User: The target is ribosomal protein S18 acetylase RimI from Paenibacillus: MNMSELKRLIISIEIKALEKTIVDGEGKSHFVDLIRGRIDHLRREADWIHPFDKELPVSRPAMTNLVIRDAAIDDVDMIRDVYRRSSLTNETDHDLIAANPEWLVWDEALLPFAHVAVVDGRIVGFATARPVDDFLELEDLFTDPDWMRQGVASALIADIAQRGVRIEVSANLAKAFYESAGFVVIGVADSPGGPLLRMHREVSKP

The starting antibody Fv, numbered sequentially along each chain, is: VH: EVQLVESGGGLVQPGGSLRLSCAASEITFGSDHMRWVRQAPGKGLEWVSDIRGKGITFYADSVKGRFSISRDNSKNTMYLQMSDLRAEDTAVYYCARSLYIDGQQSQVWGQGTTVTVSS VL: DIQMTQSPASLSASVGDRVTISCQASQDISRSLNWYQHKPGRAPKLLIFDTSTLATGVPSRFSGSGSGTHFTLTISSLQPEDIATYYCLQSDGNPRTFGGGTKVEIK

Co-folded model of the target and the binder:
């Protein structure tokens, strides 16, 4: 039994309580799907914590000295630092990360799609939004742990939204944040970490 | 230039399993969006499954619970694991990859692999 | 699921003719409509995405328009190499759904 399997087993007791809630509620349609999404997310925490699905504070006004801009090649080291530091904030993932150290290395092939939040020359957050079909897939949204709760994630979303294209994302723990940023649930998507809520933000009217 | 080649099709009995592969030449998949589309004999195109670069997946209702899409970026290969196959799964299966080059979006498609489900 | 209805199911036209194909969605899909070309013995090909944006390498005789629930693909001057079946695909919701296709032939 590898460490991923052991973590899944340890989490299974907490999942059983949630599964009982589904059975007792006679859950139909959307409600049952949402609870199952949360159960499967818990099952995946022992295997891998994925930086794109993190609990975030509800959207709030950005700091006044925060600047959002497109990423450049010289930003890669700072982006990787934010990515690594944010990915390590969940201690339950440390064993899985030790077994899979490549998960801490942000893929610089995403650089053409990256947006950075800057304070006094320092990158304090970033997001990636990749074109898919006719919309943008929000694949990364990270805030440096020392700069949390200061509107960085909200500012990044607002900047991407100015491009006039629908944004889609998959998230469970960040649901409240995305709802406060104008996203609505549209379904469920699967991931290596289990099912996630699928959400979108429509193009804002003038 | 990227080319995609599907493989793994064949004749299988109902209830059987097959794994389709979609291999890319020379270019690392990275975070590209990838897709399976199928066409049954005499029918139109049907979307089957999508996978994003972070491994987020989506399935048509007709295949959910039976098919599993995955990718191995170190091998530049996407897979479609098909289980509990039924006669209505008989089709040519195409893979596709969305590319974002020089600010433009385009798609590359494979030539297809045939799956026949018959007793 | 979002149902996509194409019309006509088939058509014949002469080289140089203007050809128009319609696609109707069962609900408002905003501008999330894409067009594909599928020639016999070949892989499908993306022609148009986001209602009206041409994919890389697609000839300018192809154009798309519409919004909400009604969309059109237009070929301004039909060429022999345009013999194919054309499909719309909505990308507003999951599952993604194709229309039933429109077969275009030369008289």
């Amino acid at each position: 039994m590898n460490m991923s399997e052991l973590k899944r087993l340890i989490i299974s007791i907490e999942i059983k309580a949630l599964e009982k809630t589904i059975v007792d509620g006679e859950g139909k349609s959307h409600f049952v799907d949402l609870i199952r999404g949360r159960i499967d997310h818990l099952r995946r925490e022992a295997d891998w914590i994925h930086p794109f699905d993190k609990e975030l504070p509800v959207s709030r006004p950005a700091m006044t000295n925060l600047v959002i801009r497109d990423a450049a090649i010289d930003d890669v080291d700072m982006i990787r630092d934010v990515y690594r530091r944010s990915s390590l904030t969940n201690e339950t993932d440390h064993d899985l990360i030790a077994a899979n150290p490549e998960w801490l290395v942000w893929d610089e092939a995403l650089l053409p799609f990256a947006h950075v939040a800057v304070v006094d020359g320092r990158i304090v957050g970033f997001a990636t939004a990749r074109p898919v079909d006719d919309f943008l897939e929000l694949e990364d949204l990270f805030t440096d742990p020392d700069w949390m709760r200061q509107g960085v994630a909200s500012a990044l979303i607002a900047d991407i939204a100015q491009r006039g294209v629908r944004i889609e994302v998959s998230a469970n723990l960040a649901k409240a944040f995305y709802e406060s940023a104008g996203f609505v649930v549209i379904g469920v998507a699967d991931s290596p970490g289990g099912p996630l809520l699928r959400m979108h933000r429509e193009v804002s009217k003038p | 230039e990227v080319q995609l080649v599907e493989s793994g099709g064949g004749l299988v009995q109902p209830g059987g399993s097959l794994r389709l592969s979609c291999a890319a030449s020379e270019i690392t998949f990275g975070s590209d969006h990838m897709r399976w589309v199928r066409q049954a004999p005499g029918k139109g195109l049907e979307w089957v499954s999508d996978i994003r670069g972070k491994g987020i997946t989506f399935y048509a209702d007709s295949v959910k619970g039976r098919f599993s899409i995955s990718r191995d970026n170190s091998k530049n290969t996407m897979y479609l694991q098909m289980s509990d196959l039924r006669a209505e799964d008989t089709a040519v299966y195409y893979c596709a990859r969305s590319l974002y080059i020089d600010g433009q979006q385009s798609q590359v498609w494979g030539q297809g692999t045939t799956v026949t489900v018959s007793s | 699921d979002i149902q996509m209805t194409q019309s006509p199911a088939s058509l014949s036209a002469s080289v140089g003719d203007r050809v128009t194909i319609s696609c109707q969605a069962s609900q408002d899909i905003s501008r999330s409509l894409n067009w594909y070309q599928h020639k016999p013995g070949r892989a499908p090909k993306l022609l148009i995405f986001d209602t009206s944006t041409l994919a890389t390498g697609v000839p300018s005789r192809f154009s798309g328009s519409g919004s909400g629930t009604h969309f059109t693909l237009t070929i301004s001057s039909l060429q022999p190499e345009d013999i194919a079946t054309y499909y719309c695909l909505q990308s507003d919701g999951n599952p993604r759904t194709f229309g039933g296709g429109t077969k275009v032939e030369i008289k």

All structures and outcomes here come from comparing computed models, not from measurements. What does heavy Ser31Arg/Lys54Arg do?

Model: Heavy Ser31 touches target Leu110 and hydrogen-bonds to Arg130, while heavy Lys54 lies against target Glu139 and pairs with Asp140. Predicted binding is about unchanged, so the start remains the working design. Heavy Arg31 takes over the Asp140 salt bridge, and heavy Arg54 reaches target Phe52 and the Glu139 backbone. Contacts seem to be traded rather than added.

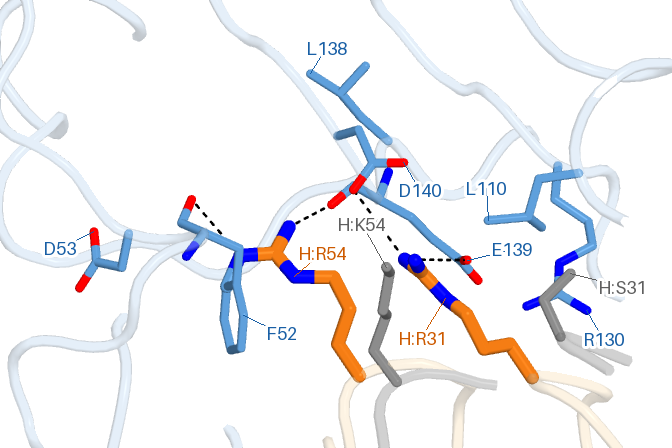
Heavy Ser31Arg/Lys54Arg near target Arg130, Glu139 and Asp140, with old side chains gray, new ones orange and target residues blue. The close-ups each come from a single predicted structure, whose polar contacts are dashed; the text goes by what most predictions agree on, which may be fewer bonds.

User: What about heavy Ser31Val with light Ser91Phe?

Model: Heavy Ser31 bonds to target Arg130; light Ser91 touches target Asp133 and hydrogen-bonds to Asp134 and Arg166. The variant is a far poorer predicted binder, with no reliable placement. Losing hydrogen-bonding hydroxyls may explain it, though either mutation could be responsible.

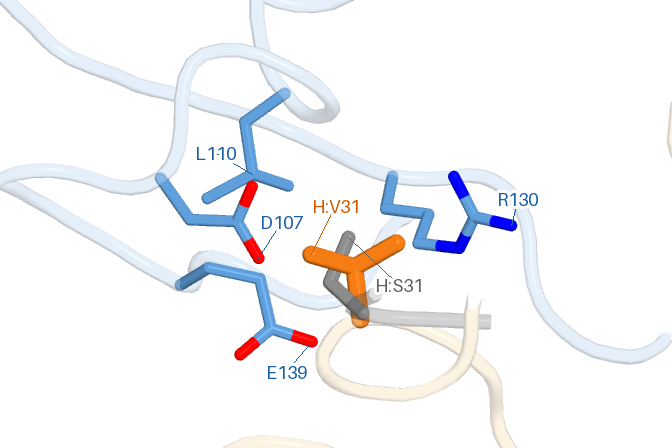
Heavy Ser31Val near target Leu110 and Arg130.

User: And heavy Gly53Thr/Phe58Val?

Model: Heavy Gly53 grazes target Glu139, and heavy Phe58 rests on target Ala189 and Arg198. The modelled interaction gets much weaker, and the pose is uncertain. Valine may cover too little of the ring's surface, but threonine's share is unknown.

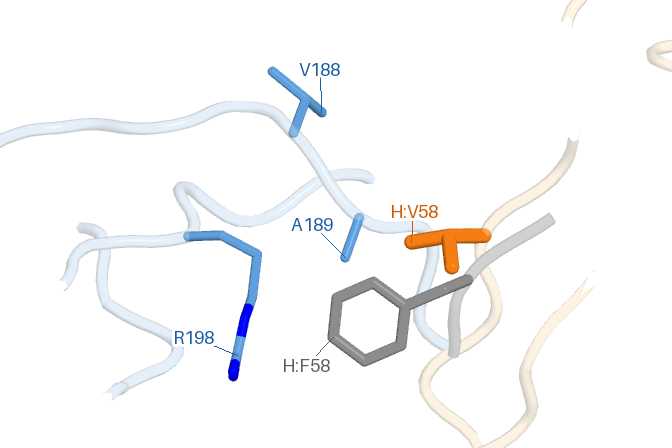
Heavy Phe58Val near target Ala189 and Arg198.

User: How does heavy Ser31Lys/Gln105Val fare?

Model: Heavy Ser31 bonds to target Arg130, and heavy Gln105 to the backbone of target Asp133. Predicted binding is far weaker, without a dependable structure. Valine cannot make glutamine's side-chain hydrogen bond, which is one possible cause.

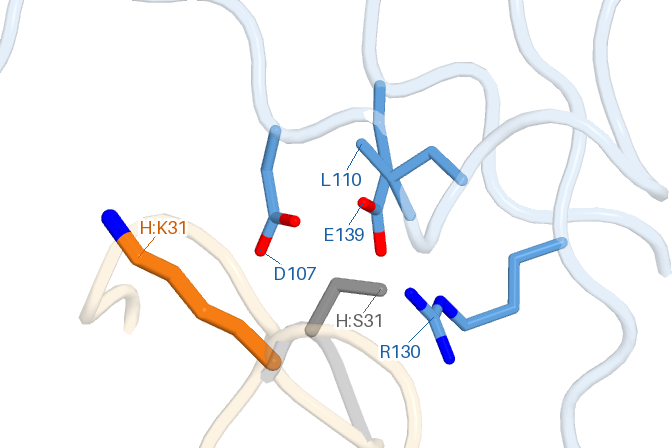
Heavy Ser31Lys near target Asp107, Leu110 and Arg130.

User: What happens with heavy Ser31Arg/Gly53Arg?

Model: Heavy Ser31 contacts target Leu110 and Arg130, while heavy Gly53 hardly reaches target Glu139. This variant is predicted to bind more tightly and becomes the working design. Heavy Arg31 keeps just the backbone bond to Arg130. Heavy Arg53 lies against Leu110 and forms salt bridges with target Glu139 and Asp140, and heavy Lys54 gains a bond to the Glu139 backbone. Engaging both acids plausibly outweighs repulsion from nearby Arg130, although this step does not separate the mutations.

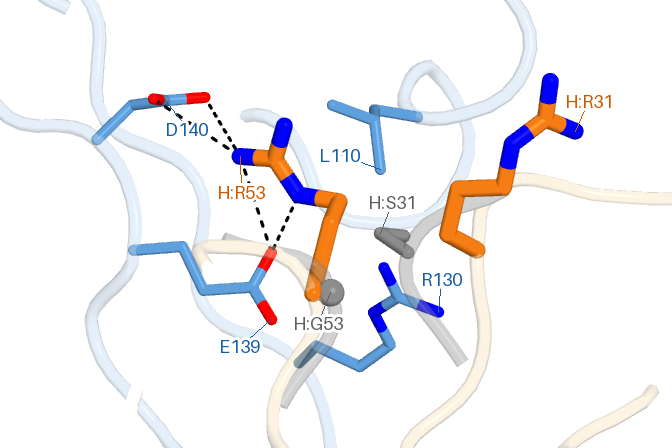
Heavy Ser31Arg/Gly53Arg near target Leu110, Arg130, Glu139 and Asp140.

User: What about heavy Arg52Trp/Thr57Tyr?

Model: Heavy Arg52 touches target Val132 and pairs with Glu137; heavy Thr57 shares a backbone hydrogen bond with target Asp190. Predicted binding is weaker. Both rings find packing, tryptophan reaching target Phe135 and tyrosine target Arg44, but the pose shifts. The Glu137 salt bridge disappears, as does the one from heavy Arg53 to target Asp140. The added packing apparently cannot repay those losses.

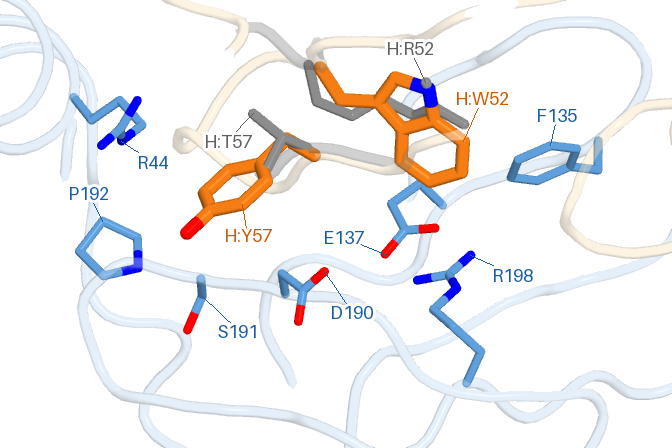
Heavy Arg52Trp/Thr57Tyr near target Phe135, Glu137 and Asp190, with the old binder laid onto the new pose.

User: And heavy Arg35Lys/Ile56Leu?

Model: Heavy Arg35 forms a salt bridge with target Asp133, and heavy Ile56 sits against target Ser170 and Leu196. The result is a much poorer predicted binder that cannot be placed confidently. Charge and hydrophobicity are preserved, so reach or shape probably matters at one or both sites.

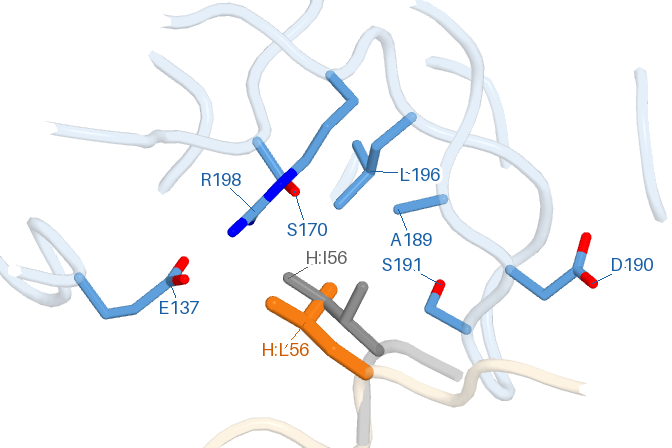
Heavy Ile56Leu near target Ser170 and Leu196.

User: What does light Ser32Gly do?

Model: Light Ser32 hydrogen-bonds to target Asp134 and Arg166. The modelled interaction gets far weaker, and no trustworthy pose emerges. This lone mutation suggests that the hydroxyl matters, though glycine may also loosen the loop.

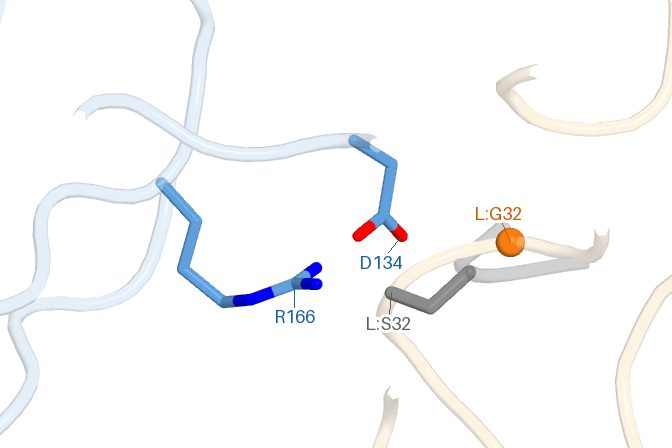
Light Ser32Gly near target Asp134 and Arg166.

User: How about heavy Lys54Arg alone?

Model: Heavy Lys54 bonds to the backbone of target Glu139 and pairs with Asp140. Predicted binding stays about level, so lysine remains. Arginine keeps both contacts and adds target Phe52 and Tyr83. However, heavy Asp32 loses its salt bridge to target Arg130 and heavy Arg52 its packing against target Glu137, perhaps cancelling the gain.

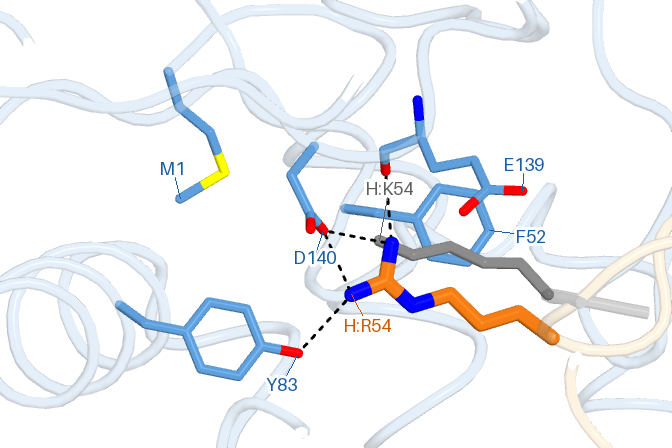
Heavy Lys54Arg near target Phe52, Tyr83, Glu139 and Asp140.

User: And heavy Gly30Pro/Ile56Arg?

Model: Heavy Gly30 has no consistent target contact, while heavy Ile56 meets target Ser170 and Leu196. The variant is predicted to bind much more weakly, with its position unresolved. Proline could distort the loop, or arginine could fit badly beside the target's leucine.

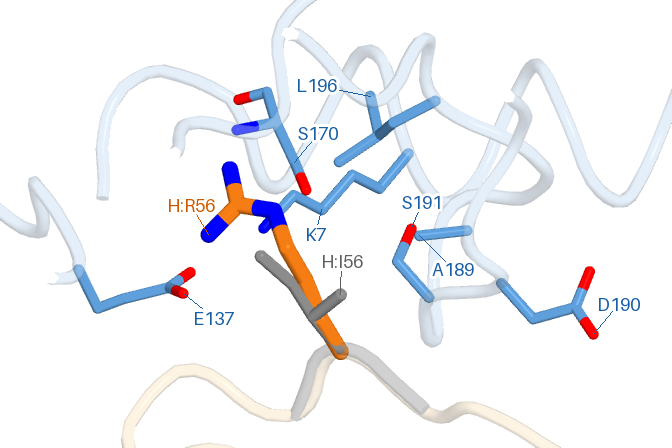
Heavy Ile56Arg near target Ser170 and Leu196, with the variant laid onto the earlier pose.

User: What comes of heavy Arg31Asp/Gln105Lys?

Model: Heavy Arg31 makes a backbone hydrogen bond to target Arg130, and heavy Gln105 bonds to the backbone of target Asp133. Predicted binding is far weaker. Both mutations alter charge, but without a credible pose the contacts cannot explain the drop.

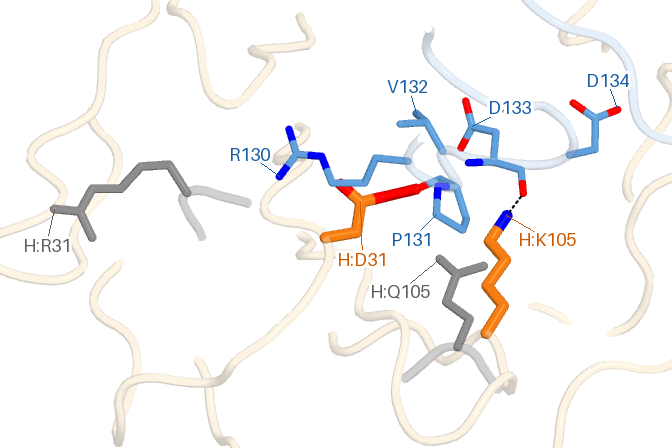
Heavy Arg31Asp/Gln105Lys near target Arg130 and Asp133.

User: What about heavy Ser98Phe?

Model: Heavy Ser98, in CDR-H3, makes no lasting contact with the target. The modelled interaction gets stronger, and the mutation joins the working design. The ring settles against target Val132, while heavy Tyr100 gains packing against target Arg130 and a bond to the Pro131 backbone. Heavy Arg52 and Arg53 each give up some packing. Covering the hydrophobic valine likely helps, and may also position the loop.

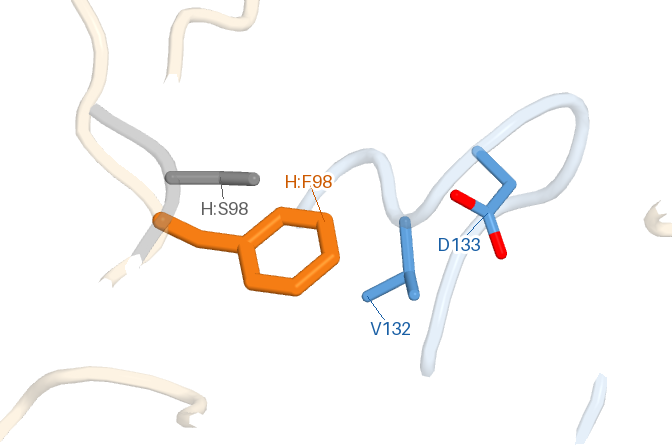
Heavy Ser98Phe near target Val132 and Asp133, with the old binder laid onto the new pose.

User: And light Asp92Glu?

Model: Light Asp92 only brushes target Arg166. Predicted binding is much the same, so the mutation is not kept. The longer glutamate makes a salt bridge with Arg166 but also approaches target Asp134 and Glu202, so attraction and repulsion may balance.

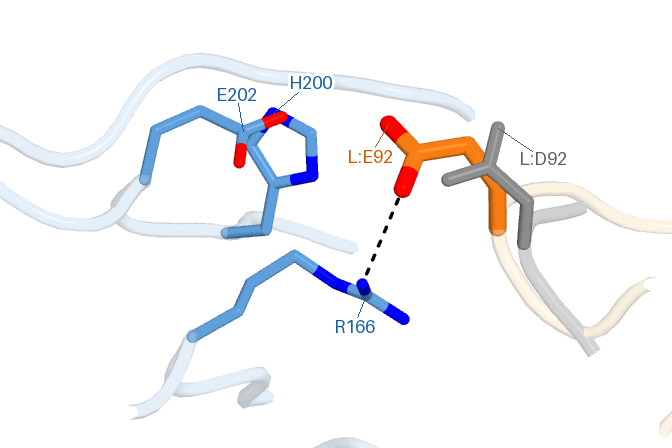
Light Asp92Glu near target Arg166, His200 and Glu202.

User: How does heavy Arg53Ile fare?

Model: Heavy Arg53 touches target Leu110 and pairs with Glu139 and Asp140. The variant is a far poorer predicted binder. Isoleucine packs against Leu110 and Glu139 but makes neither salt bridge, suggesting that arginine's value here lies largely in its charge.

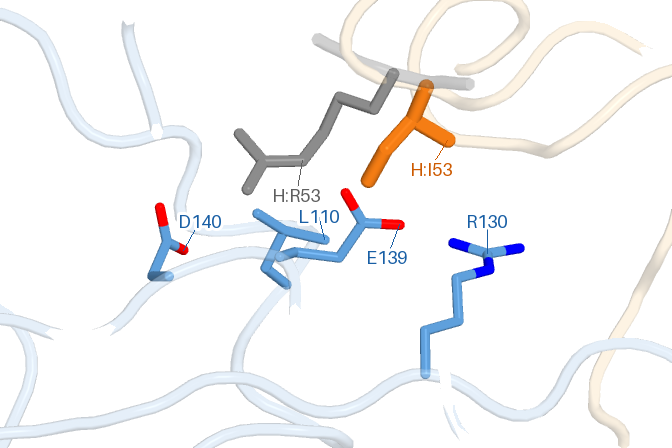
Heavy Arg53Ile near target Leu110, Glu139 and Asp140.

User: What does light Asp92Leu/Gly93Leu do?

Model: Light Asp92 skims target Arg166, and light Gly93 has no stable target partner. Predicted binding is stronger, and both mutations enter the working design. Light Leu92 rests against Arg166, light Leu93 meets target Ile186, and heavy Gln105 gains contact with target Val132. Nonpolar packing may suit this edge because it adds contact without repelling nearby acids, though neither leucine can be credited alone.

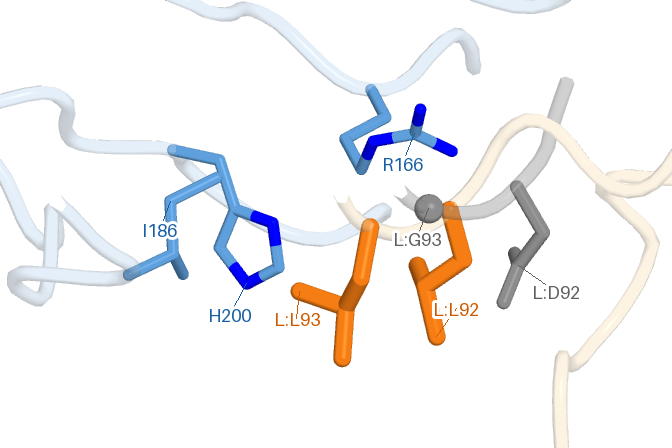
Light Asp92Leu/Gly93Leu near target Arg166, Ile186 and His200.

User: And heavy Lys54Arg with light Phe49Tyr?

Model: Heavy Lys54 engages target Glu139 and Asp140, while light Phe49, in the framework, lies against target Asp133. The modelled interaction is essentially unchanged, and the working design stands. Arginine adds a hydrogen bond to target Tyr83, whereas light Tyr49 scarcely meets Asp133, possibly an even trade.

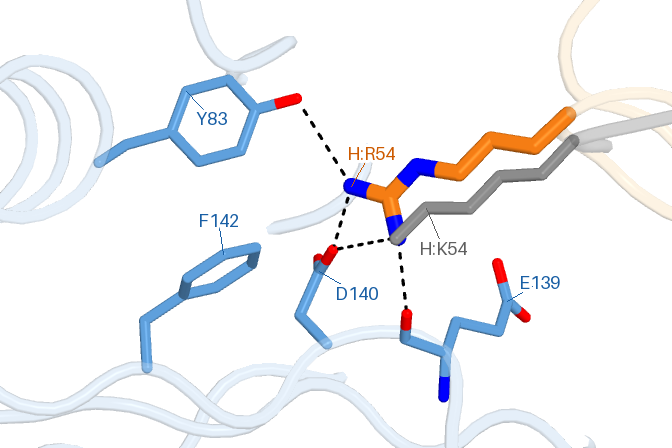
Heavy Lys54Arg near target Tyr83, Glu139 and Asp140.

User: Which design is best overall?

Model: It carries heavy Ser31Arg/Gly53Arg/Ser98Phe and light Asp92Leu/Gly93Leu. It is predicted to bind far more tightly than the start, with a confidently modelled interface: VH: EVQLVESGGGLVQPGGSLRLSCAASEITFGRDHMRWVRQAPGKGLEWVSDIRRKGITFYADSVKGRFSISRDNSKNTMYLQMSDLRAEDTAVYYCARFLYIDGQQSQVWGQGTTVTVSS VL: DIQMTQSPASLSASVGDRVTISCQASQDISRSLNWYQHKPGRAPKLLIFDTSTLATGVPSRFSGSGSGTHFTLTISSLQPEDIATYYCLQSLLNPRTFGGGTKVEIK

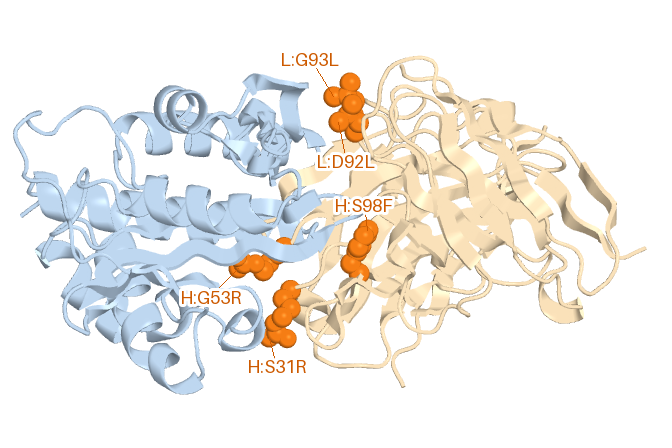
The final complex, with the target pale blue, the binder pale orange and mutated side chains as orange spheres.

User: What does this target want from a binder?

Model: The predictions favor positive side chains facing its acids: heavy Arg53 and Lys54 at target Glu139 and Asp140, heavy Arg52 at target Glu137, and heavy Arg35 and light Arg96 at target Asp133. They also favor hydrophobic packing, with heavy Phe98 on target Val132, heavy Tyr100 on target Phe113 and Pro131, and light Leu92 and Leu93 on target Arg166 and Ile186. Small hydrogen-bonding side chains, light Ser32 and Ser91, suit target Asp134.

They disfavor removing the light Ser32 hydroxyl or exchanging heavy Arg53 for isoleucine. Lengthening heavy Lys54 to arginine or light Asp92 to glutamate brings no clear benefit. Heavy Arg35, Arg52, Ile56, Phe58 and Gln105 and light Ser91 look worth preserving, though that evidence comes only from paired mutations.